# Shaping a minibinder for a CobW C-terminal domain-containing protein

Our target is a CobW C-terminal domain-containing protein: MSRDRIPVSIITGFLGAGKSTLLNRLLKDPEMSDAAIIINEFGDVSIDHMLVESAGEGIIELAEGCLCCTVRGELVDTLAELIDGIQTGKLKPVKRVVIETTGLADPAPVMQSVMGNPVIAQNFVLNGMITVVDAVNGLSTLDNHEEAVKQAAVADRLVMTKRTLADASAIAALTARLEALNPRATIEDGDKADWSAAGLLDNGLYDVSSKNADVGRWLGEESGHGHHDHDHDHDHAHGHHHHHDVNRHDASIRSFSIIHDQPIDPMAIDMFVDLLRSAHGEKLLRMKAIVKLSDNPGRPLVLHGVQNIFHTPERLAAWPDPTDQRTRMVLITKDLPEAFVKDLFAAFTGTPGIDRPDRQAMTDNPLAVSGLRF

We start from this 67-residue minibinder: MNIDKMLDFLSDHGDEYREFFRKLIKFLERRGESGDENRELLRIFLEVMYPGLDEDEIEEVIEIYEE

Predicted structure:
Amino acid sequence: MSRDRIPVSIITGFLGAGKSTLLNRLLKDPEMSDAAIIINEFGDVSIDHMLVESAGEGIIELAEGCLCCTVRGELVDTLAELIDGIQTGKLKPVKRVVIETTGLADPAPVMQSVMGNPVIAQNFVLNGMITVVDAVNGLSTLDNHEEAVKQAAVADRLVMTKRTLADASAIAALTARLEALNPRATIEDGDKADWSAAGLLDNGLYDVSSKNADVGRWLGEESGHGHHDHDHDHDHAHGHHHHHDVNRHDASIRSFSIIHDQPIDPMAIDMFVDLLRSAHGEKLLRMKAIVKLSDNPGRPLVLHGVQNIFHTPERLAAWPDPTDQRTRMVLITKDLPEAFVKDLFAAFTGTPGIDRPDRQAMTDNPLAVSGLRF
Amino acid sequence: MNIDKMLDFLSDHGDEYREFFRKLIKFLERRGESGDENRELLRIFLEVMYPGLDEDEIEEVIEIYEE
């Protein structure tokens, strides 16, 4: 079942950030001939990719061989038509799907369309989200638009475009702001000449170009934040917090990790996840985890959720890296204290989380979080 | 809050979640937070883990918790 699921990548970014330009450059990669793209409108694909032939049912084949369609109703219906066409032989098989969102899209419903519908989730798996950010306007966009903040905060990969039109200080400021908001995503140079489908779309766990899973990459542990076994410089890397008084949009978003060495009772992790998503699902922007379970520590559990919607949990056949068999979780939350989540996890596992950044930088913000509501 | 009284009330609905109920109550006790937040967490736990409880039974457990 899971071994044959088609990986889905989502390209998002605020209006004018350069999503269509990036998509059209990506279409020049020969690997995209085995892909399907789902776009806002056919104008997003440039004339240089002129269709070769209609593939029927509102799906076209581009000159490069990629299948292309728009969402005319619900994204779920579009994905269902795509998989039906492939399974009945009306459409050629594809190795990946790329979805371009509108610039105003809340990322959660788009991700949930892939992971929440039973029929879709049997055939597709969410591989990653790529968020395009404009170097010229990106800071202003983040200051003024909550949607842009959400798009950046939940990204697996950030792509900074229009770098040649911005000065070095603007690029540095935007980079620092993005690193503070999303410490786990790499920030790619969107202006570089040699894009590849693998370079942009592969994210570690469901890679098309590699059969060897890389859980550390999938969890964002390989980003430029260090190579150590805990997250000790997350909060105070430079003592520079680039927030000005007006950046209240970012103040409620937290990105943090939980690392746990001992095997976890399967019932304990189930209760933790069920309580967290039932009580605070709307505040859980994204969660990814690999979990060592006590019933079979050699077969880790993969968890991936967006708010209250999770992919069906999946057990891998083995640890992809046998030298690192720790439970590792990455959580992105809004208006949900990190301490609450870590304390809840510790309460059910019977052992406090091992994620103790450093002792002097650990400010316990117990924040009498009055107003935490379900 | 009387954890033994709550557990005694719940004993008629199975005891496979007894240990986790104790863990939840100790977590809520440590928080020292307003009853509204803790009450809702307790309610959700009971709804998810003890699906045989009706609303009156859930409220009774919550009342014992808040004593």

Let's look at the site, where three-digit residue numbers always belong to the target and smaller ones to the binder. The target presents a largely hydrophobic, helical surface that includes Met267, Met271, Leu275, Phe340 and Phe348. The binder covers it with Tyr17 in a loop, Phe20, Lys23, Leu24, Phe27 and Arg31 on helix 2, and Leu41, Ile44, Phe45 and Met49 on helix 3.

Every structure and every shift in binding here is computed, not measured. We compare each mutant with the parent sequence, meaning the best design so far.

## F27L/E37I/L41W

Phe27 lies across the target's Phe340, Asp343, Leu344 and Ala347. Leu41 also meets Phe340, while Glu37, on helix 3, has no regular partner.

I'd call F27L/E37I/L41W a heavy loser for predicted binding. No reliable pose emerges, so we have no new contacts to read. Losing the broad ring or crowding position 41 could be responsible.

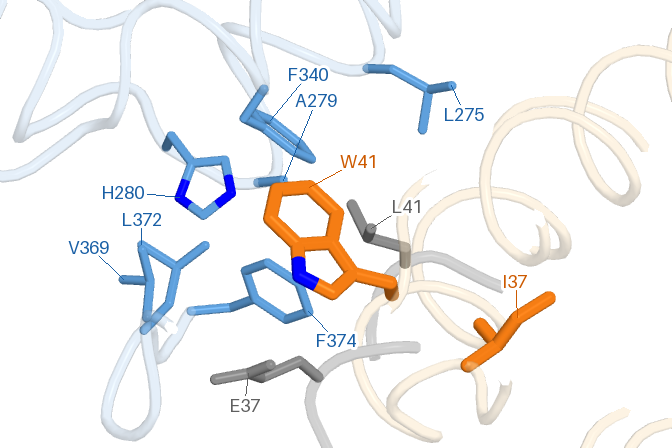
L41W and E37I, laid onto the parent's pose near target Leu275, Ala279, His280 and Phe340, with old side chains gray, new ones orange and target residues blue. Here and below, any dashes link polar atoms that lie close in one sampled model; the discussion ignores those that don't recur across predictions.

## F27M/E37A

Now flexible methionine replaces the ring that covers the target's Phe340 and Leu344, and the unengaged Glu37 becomes alanine.

Predicted binding with F27M/E37A worsens sharply, and the binder again cannot be placed with confidence. I suspect this patch needs phenylalanine's flat face, although both mutants also remove Glu37.

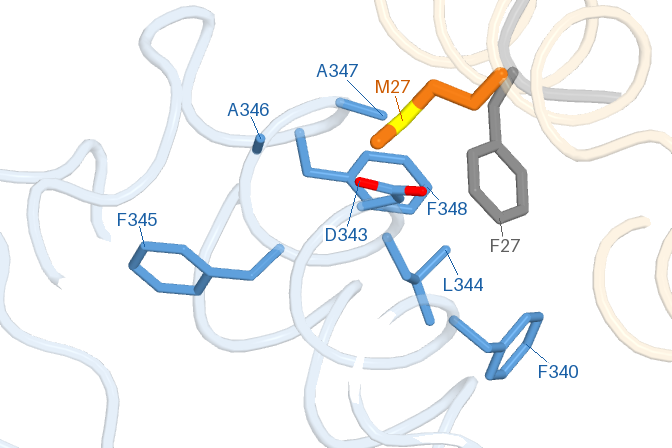
F27M, laid onto the parent's pose, with target Phe340, Asp343, Leu344 and Ala347.

## F45Y

This change adds a hydroxyl to Phe45, which rests against the target's Leu275 and Phe348.

The effect of F45Y on modelled binding is negative. Tyr45 keeps Leu275 but loses Phe348, the binder shifts, and Ile44 leaves Leu275. A polar group probably fits poorly among these oily side chains. The starting design remains our parent sequence.

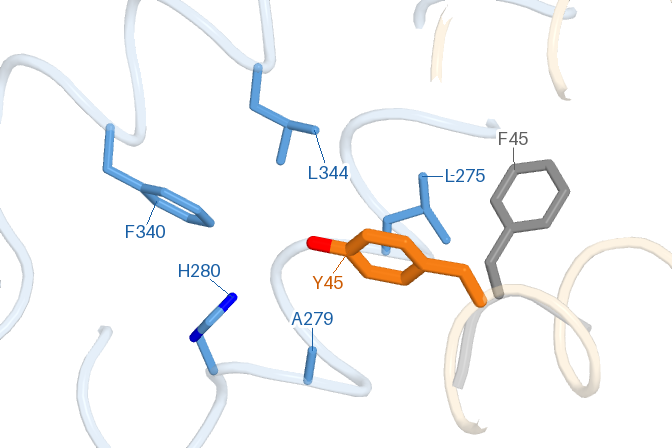
F45Y, with the old binder laid onto the new pose, near target Leu275, Phe340 and Leu344.

## E40L/V48I

Both positions are on helix 3. Glu40 makes no lasting contact, and Val48 only grazes the target's Asp274 and Ser278.

The computed verdict on E40L/V48I: a gain, and we carry both changes forward. Leu40 reaches Ala279, and Ile48 leans on Asp274. As the pose adjusts, Glu37 forms a hydrogen bond to His280, Phe45 trades Phe348 for Met271, and Tyr17 loses Met271. Helix 3 may simply sit better, but we can't credit either change alone.

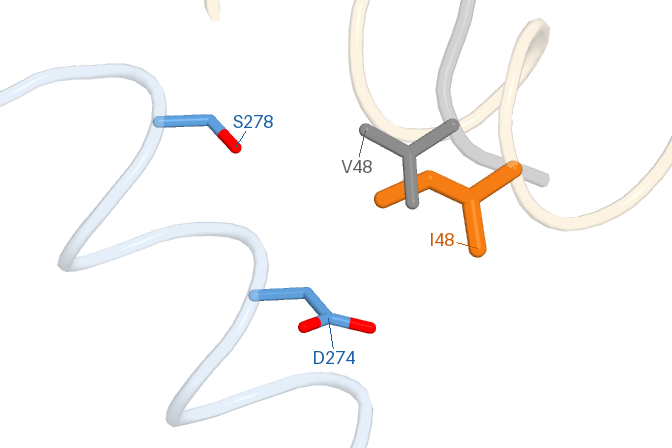
V48I beside target Asp274 and Ser278.

## K23S

In the new parent sequence, Lys23 lies against the target's Phe348. Serine is much shorter and uncharged.

I'd call K23S a loser for predicted binding, by a wide margin. Ser23 hydrogen-bonds to Thr351 and the backbone of Ala347, but gives up Phe348. Lysine's long hydrocarbon stem apparently offers more than those bonds do, though its charge may also matter.

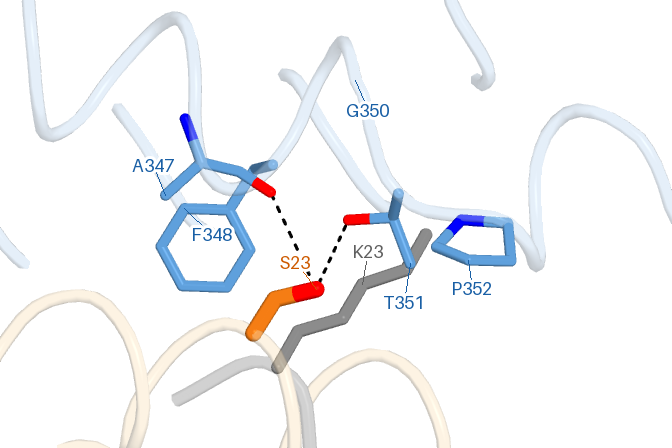
K23S with target Ala347, Phe348 and Thr351.

## Y17H/F20Y/E37D

Tyr17 touches the target's Met267, and Phe20 nestles among Met267, Ala268 and Phe348. Glu37 both rests on His280 and hydrogen-bonds to it.

Modelled binding with Y17H/F20Y/E37D improves, so this becomes the parent sequence. Tyr20 keeps the ring's contacts and adds a hydrogen bond to Asp265. His17 only brushes Met267, and the shorter Asp37 retains just the hydrogen bond to His280. The new hydroxyl is an attractive explanation, but this mutant doesn't isolate it.

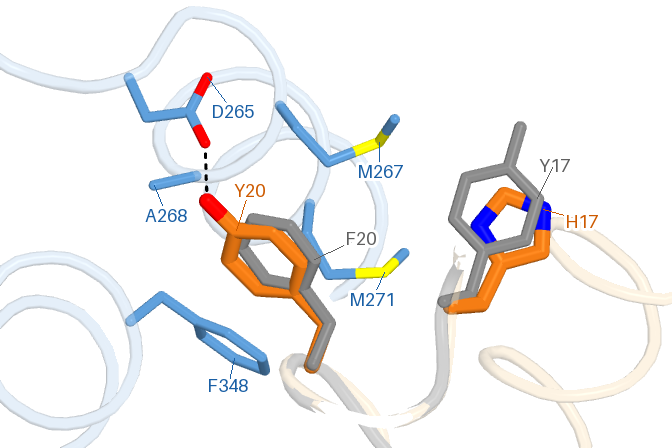
F20Y and Y17H with target Asp265, Met267, Ala268, Met271 and Phe348.

## Y20F/F27W

Here Tyr20 loses the hydroxyl that reaches the target's Asp265, and Phe27, over Phe340 and Leu344, grows into tryptophan.

The expected effect of Y20F/F27W on binding is strongly negative. Without a trustworthy pose, contacts can't tell us why. Tryptophan may be too bulky, the missing hydroxyl may be costly, or both.

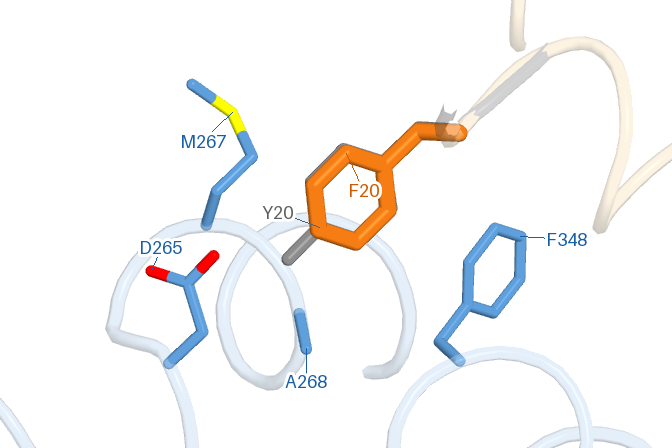
Y20F, laid onto the parent's pose, with target Asp265, Met267, Ala268 and Phe348.

## H17Y/R30K/L40E

His17 skims the target's Met267, Arg30 on helix 2 has no steady partner, and Leu40 touches Ala279.

The computed verdict on H17Y/R30K/L40E: about neutral, so the parent sequence stays. Tyr17 settles against Met267, while neither Lys30 nor Glu40 engages the target. The Ala279 contact looks dispensable, unless the fuller contact at position 17 offsets its loss.

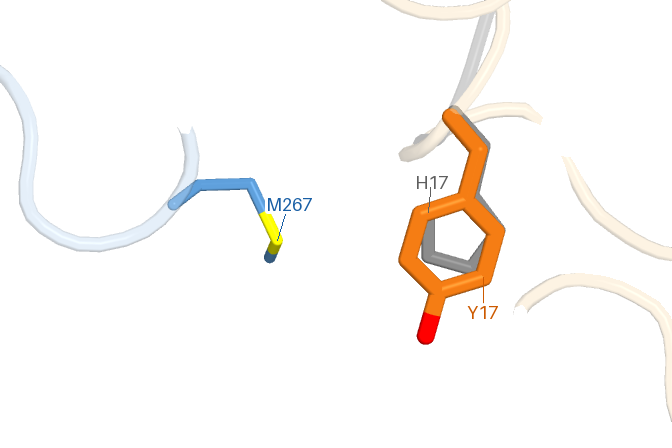
H17Y beside target Met267, with the old binder laid onto the new pose.

## K23I/L40T/L41M

Lys23 meets the target's Phe348, Leu40 meets Ala279, and Leu41 sits against Leu275 and Phe340.

I'd call K23I/L40T/L41M a big loser for modelled binding. Thr40 lets go of Ala279, yet Ile23 adds Ala347 and Met41 adds Leu344, so the contacts hardly explain the drop. One possibility is that isoleucine and threonine, which branch near the backbone, suit these helical positions less well.

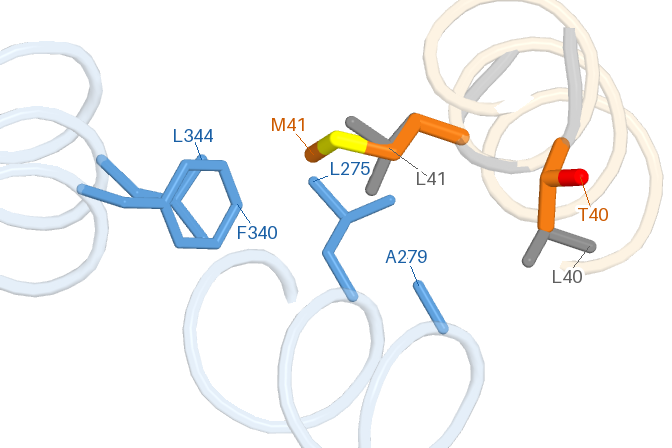
L41M and L40T with target Leu275, Ala279, Phe340 and Leu344, the old binder laid onto the new pose.

## M49Y

Met49, on helix 3, touches the target's Met267 and Met271. Tyrosine puts a rigid ring with a polar tip there.

Predicted binding with M49Y improves, and we keep the change. Tyr49 leaves Met267, stays on Met271 and hydrogen-bonds to Asp274. The pose shifts, bringing His17 against both methionines and Phe45 against Leu275. Tyrosine probably suits this spot because it serves a hydrophobic neighbor and an acidic one together.

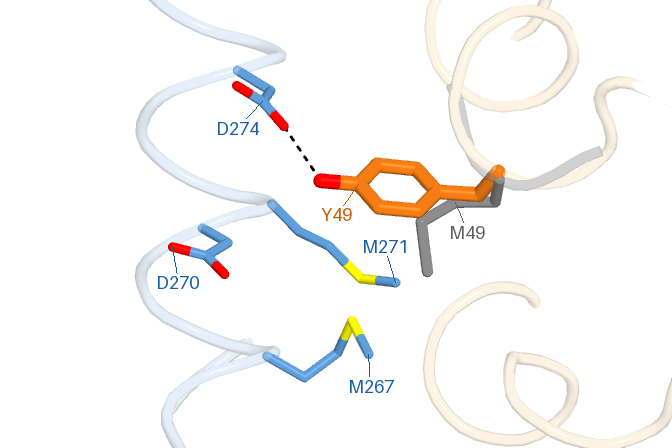
M49Y with target Met267, Asp270, Met271 and Asp274.

## H17Y/L24F

His17 now lies against the target's Met267 and Met271, and Leu24 against Phe348. Both changes add bulk.

The effect of H17Y/L24F on computed binding is negative. Tyr17 keeps the same partners and Phe24 adds Leu275, but the binder moves: Asp37 loses its bond to His280, Leu40 leaves Ala279, and Ile44 leaves Leu275. Phe24 may be wedging helix 3 away, though Tyr17 could contribute.

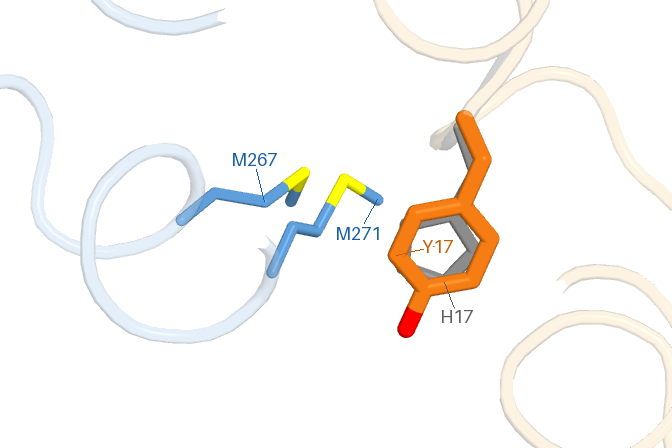
H17Y with target Met267 and Met271.

## Y20F

This mutant removes only the hydroxyl of Tyr20. That group bonds to the target's Asp265, while the ring contacts Met267, Ala268, Met271 and Phe348.

The predicted verdict on Y20F: a large loss. The binder adopts a different pose, with Phe20 against Met271, Asp274 and Leu275. I infer that the Asp265 bond helps fix the binder's position on a surface where a plain ring has other places to settle.

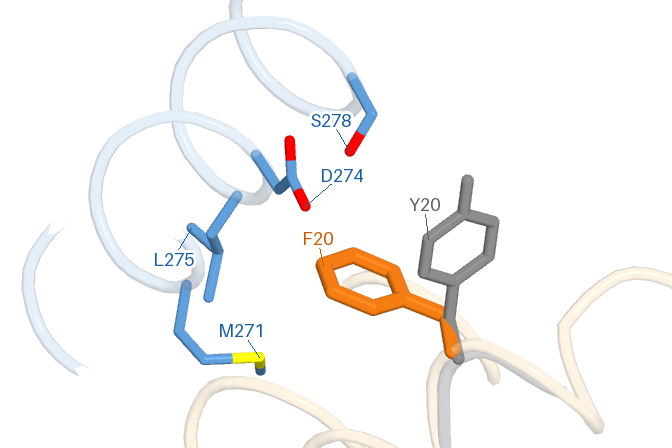
Y20F with target Met271, Asp274, Leu275 and Ser278, the old binder laid onto the new pose.

## H17I/R31I/L41D

His17 contacts the target's Met267 and Met271, while Arg31 and Leu41 both lean on Phe340.

I'd call H17I/R31I/L41D a severe loser for predicted binding. Ile31 keeps Phe340, but Ile17 scarcely reaches Met267. Asp41 leaves Phe340 and bonds to His280, which Asp37 loses. The shifted pose also puts the binder's Glu16 near the like-charged Asp265. Lost hydrophobic cover and charge repulsion plausibly both contribute.

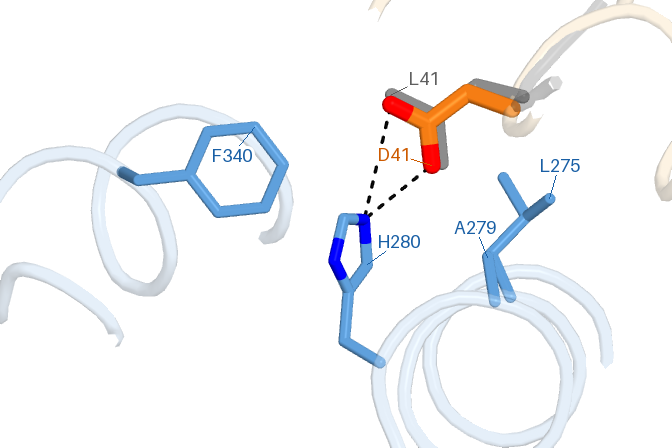
L41D with target Leu275, Ala279, His280 and Phe340.

## What this target wants

The best design carries Y17H/F20Y/E37D/E40L/V48I/M49Y. Its interface is confidently modelled, and its predicted binding is far better than that of the starting design.

Here is its sequence: MNIDKMLDFLSDHGDEHREYFRKLIKFLERRGESGDDNRLLLRIFLEIYYPGLDEDEIEEVIEIYEE

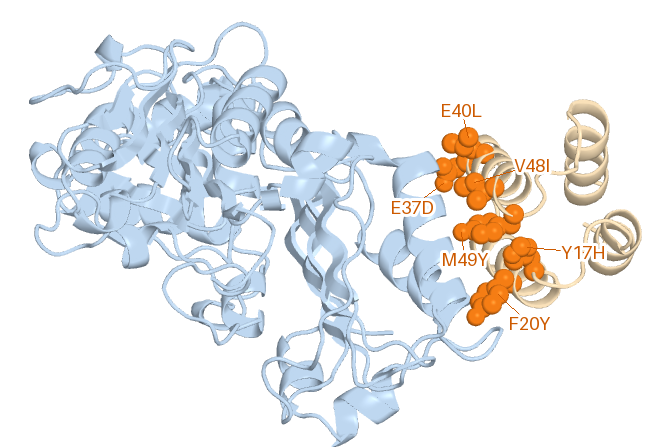
The whole final complex, with the target pale blue, the binder pale orange and side chains that differ from the start as orange spheres.

The predictions favor a hydrophobic center with well-placed hydrogen bonds around it. In the center, they favor keeping Phe27 and Phe45, the aliphatic Leu24, Leu41 and Ile44, and the long stem of Lys23, which together cover the target's Leu275, Phe340 and Phe348. Around it, the clearest preferences are tyrosines at positions 20 and 49, bonding to the target's Asp265 and Asp274. His17, Asp37, Leu40 and Ile48 complete the fit, though their individual value is unproven.

The predictions argue against a hydroxyl on Phe45, serine at position 23, and removing the hydroxyl of Tyr20. Less directly, because these changes come in combinations, they also discourage replacing Phe27 or Leu41 and enlarging Leu24. On this surface, a new contact seems most useful when the surrounding hydrophobic fit survives.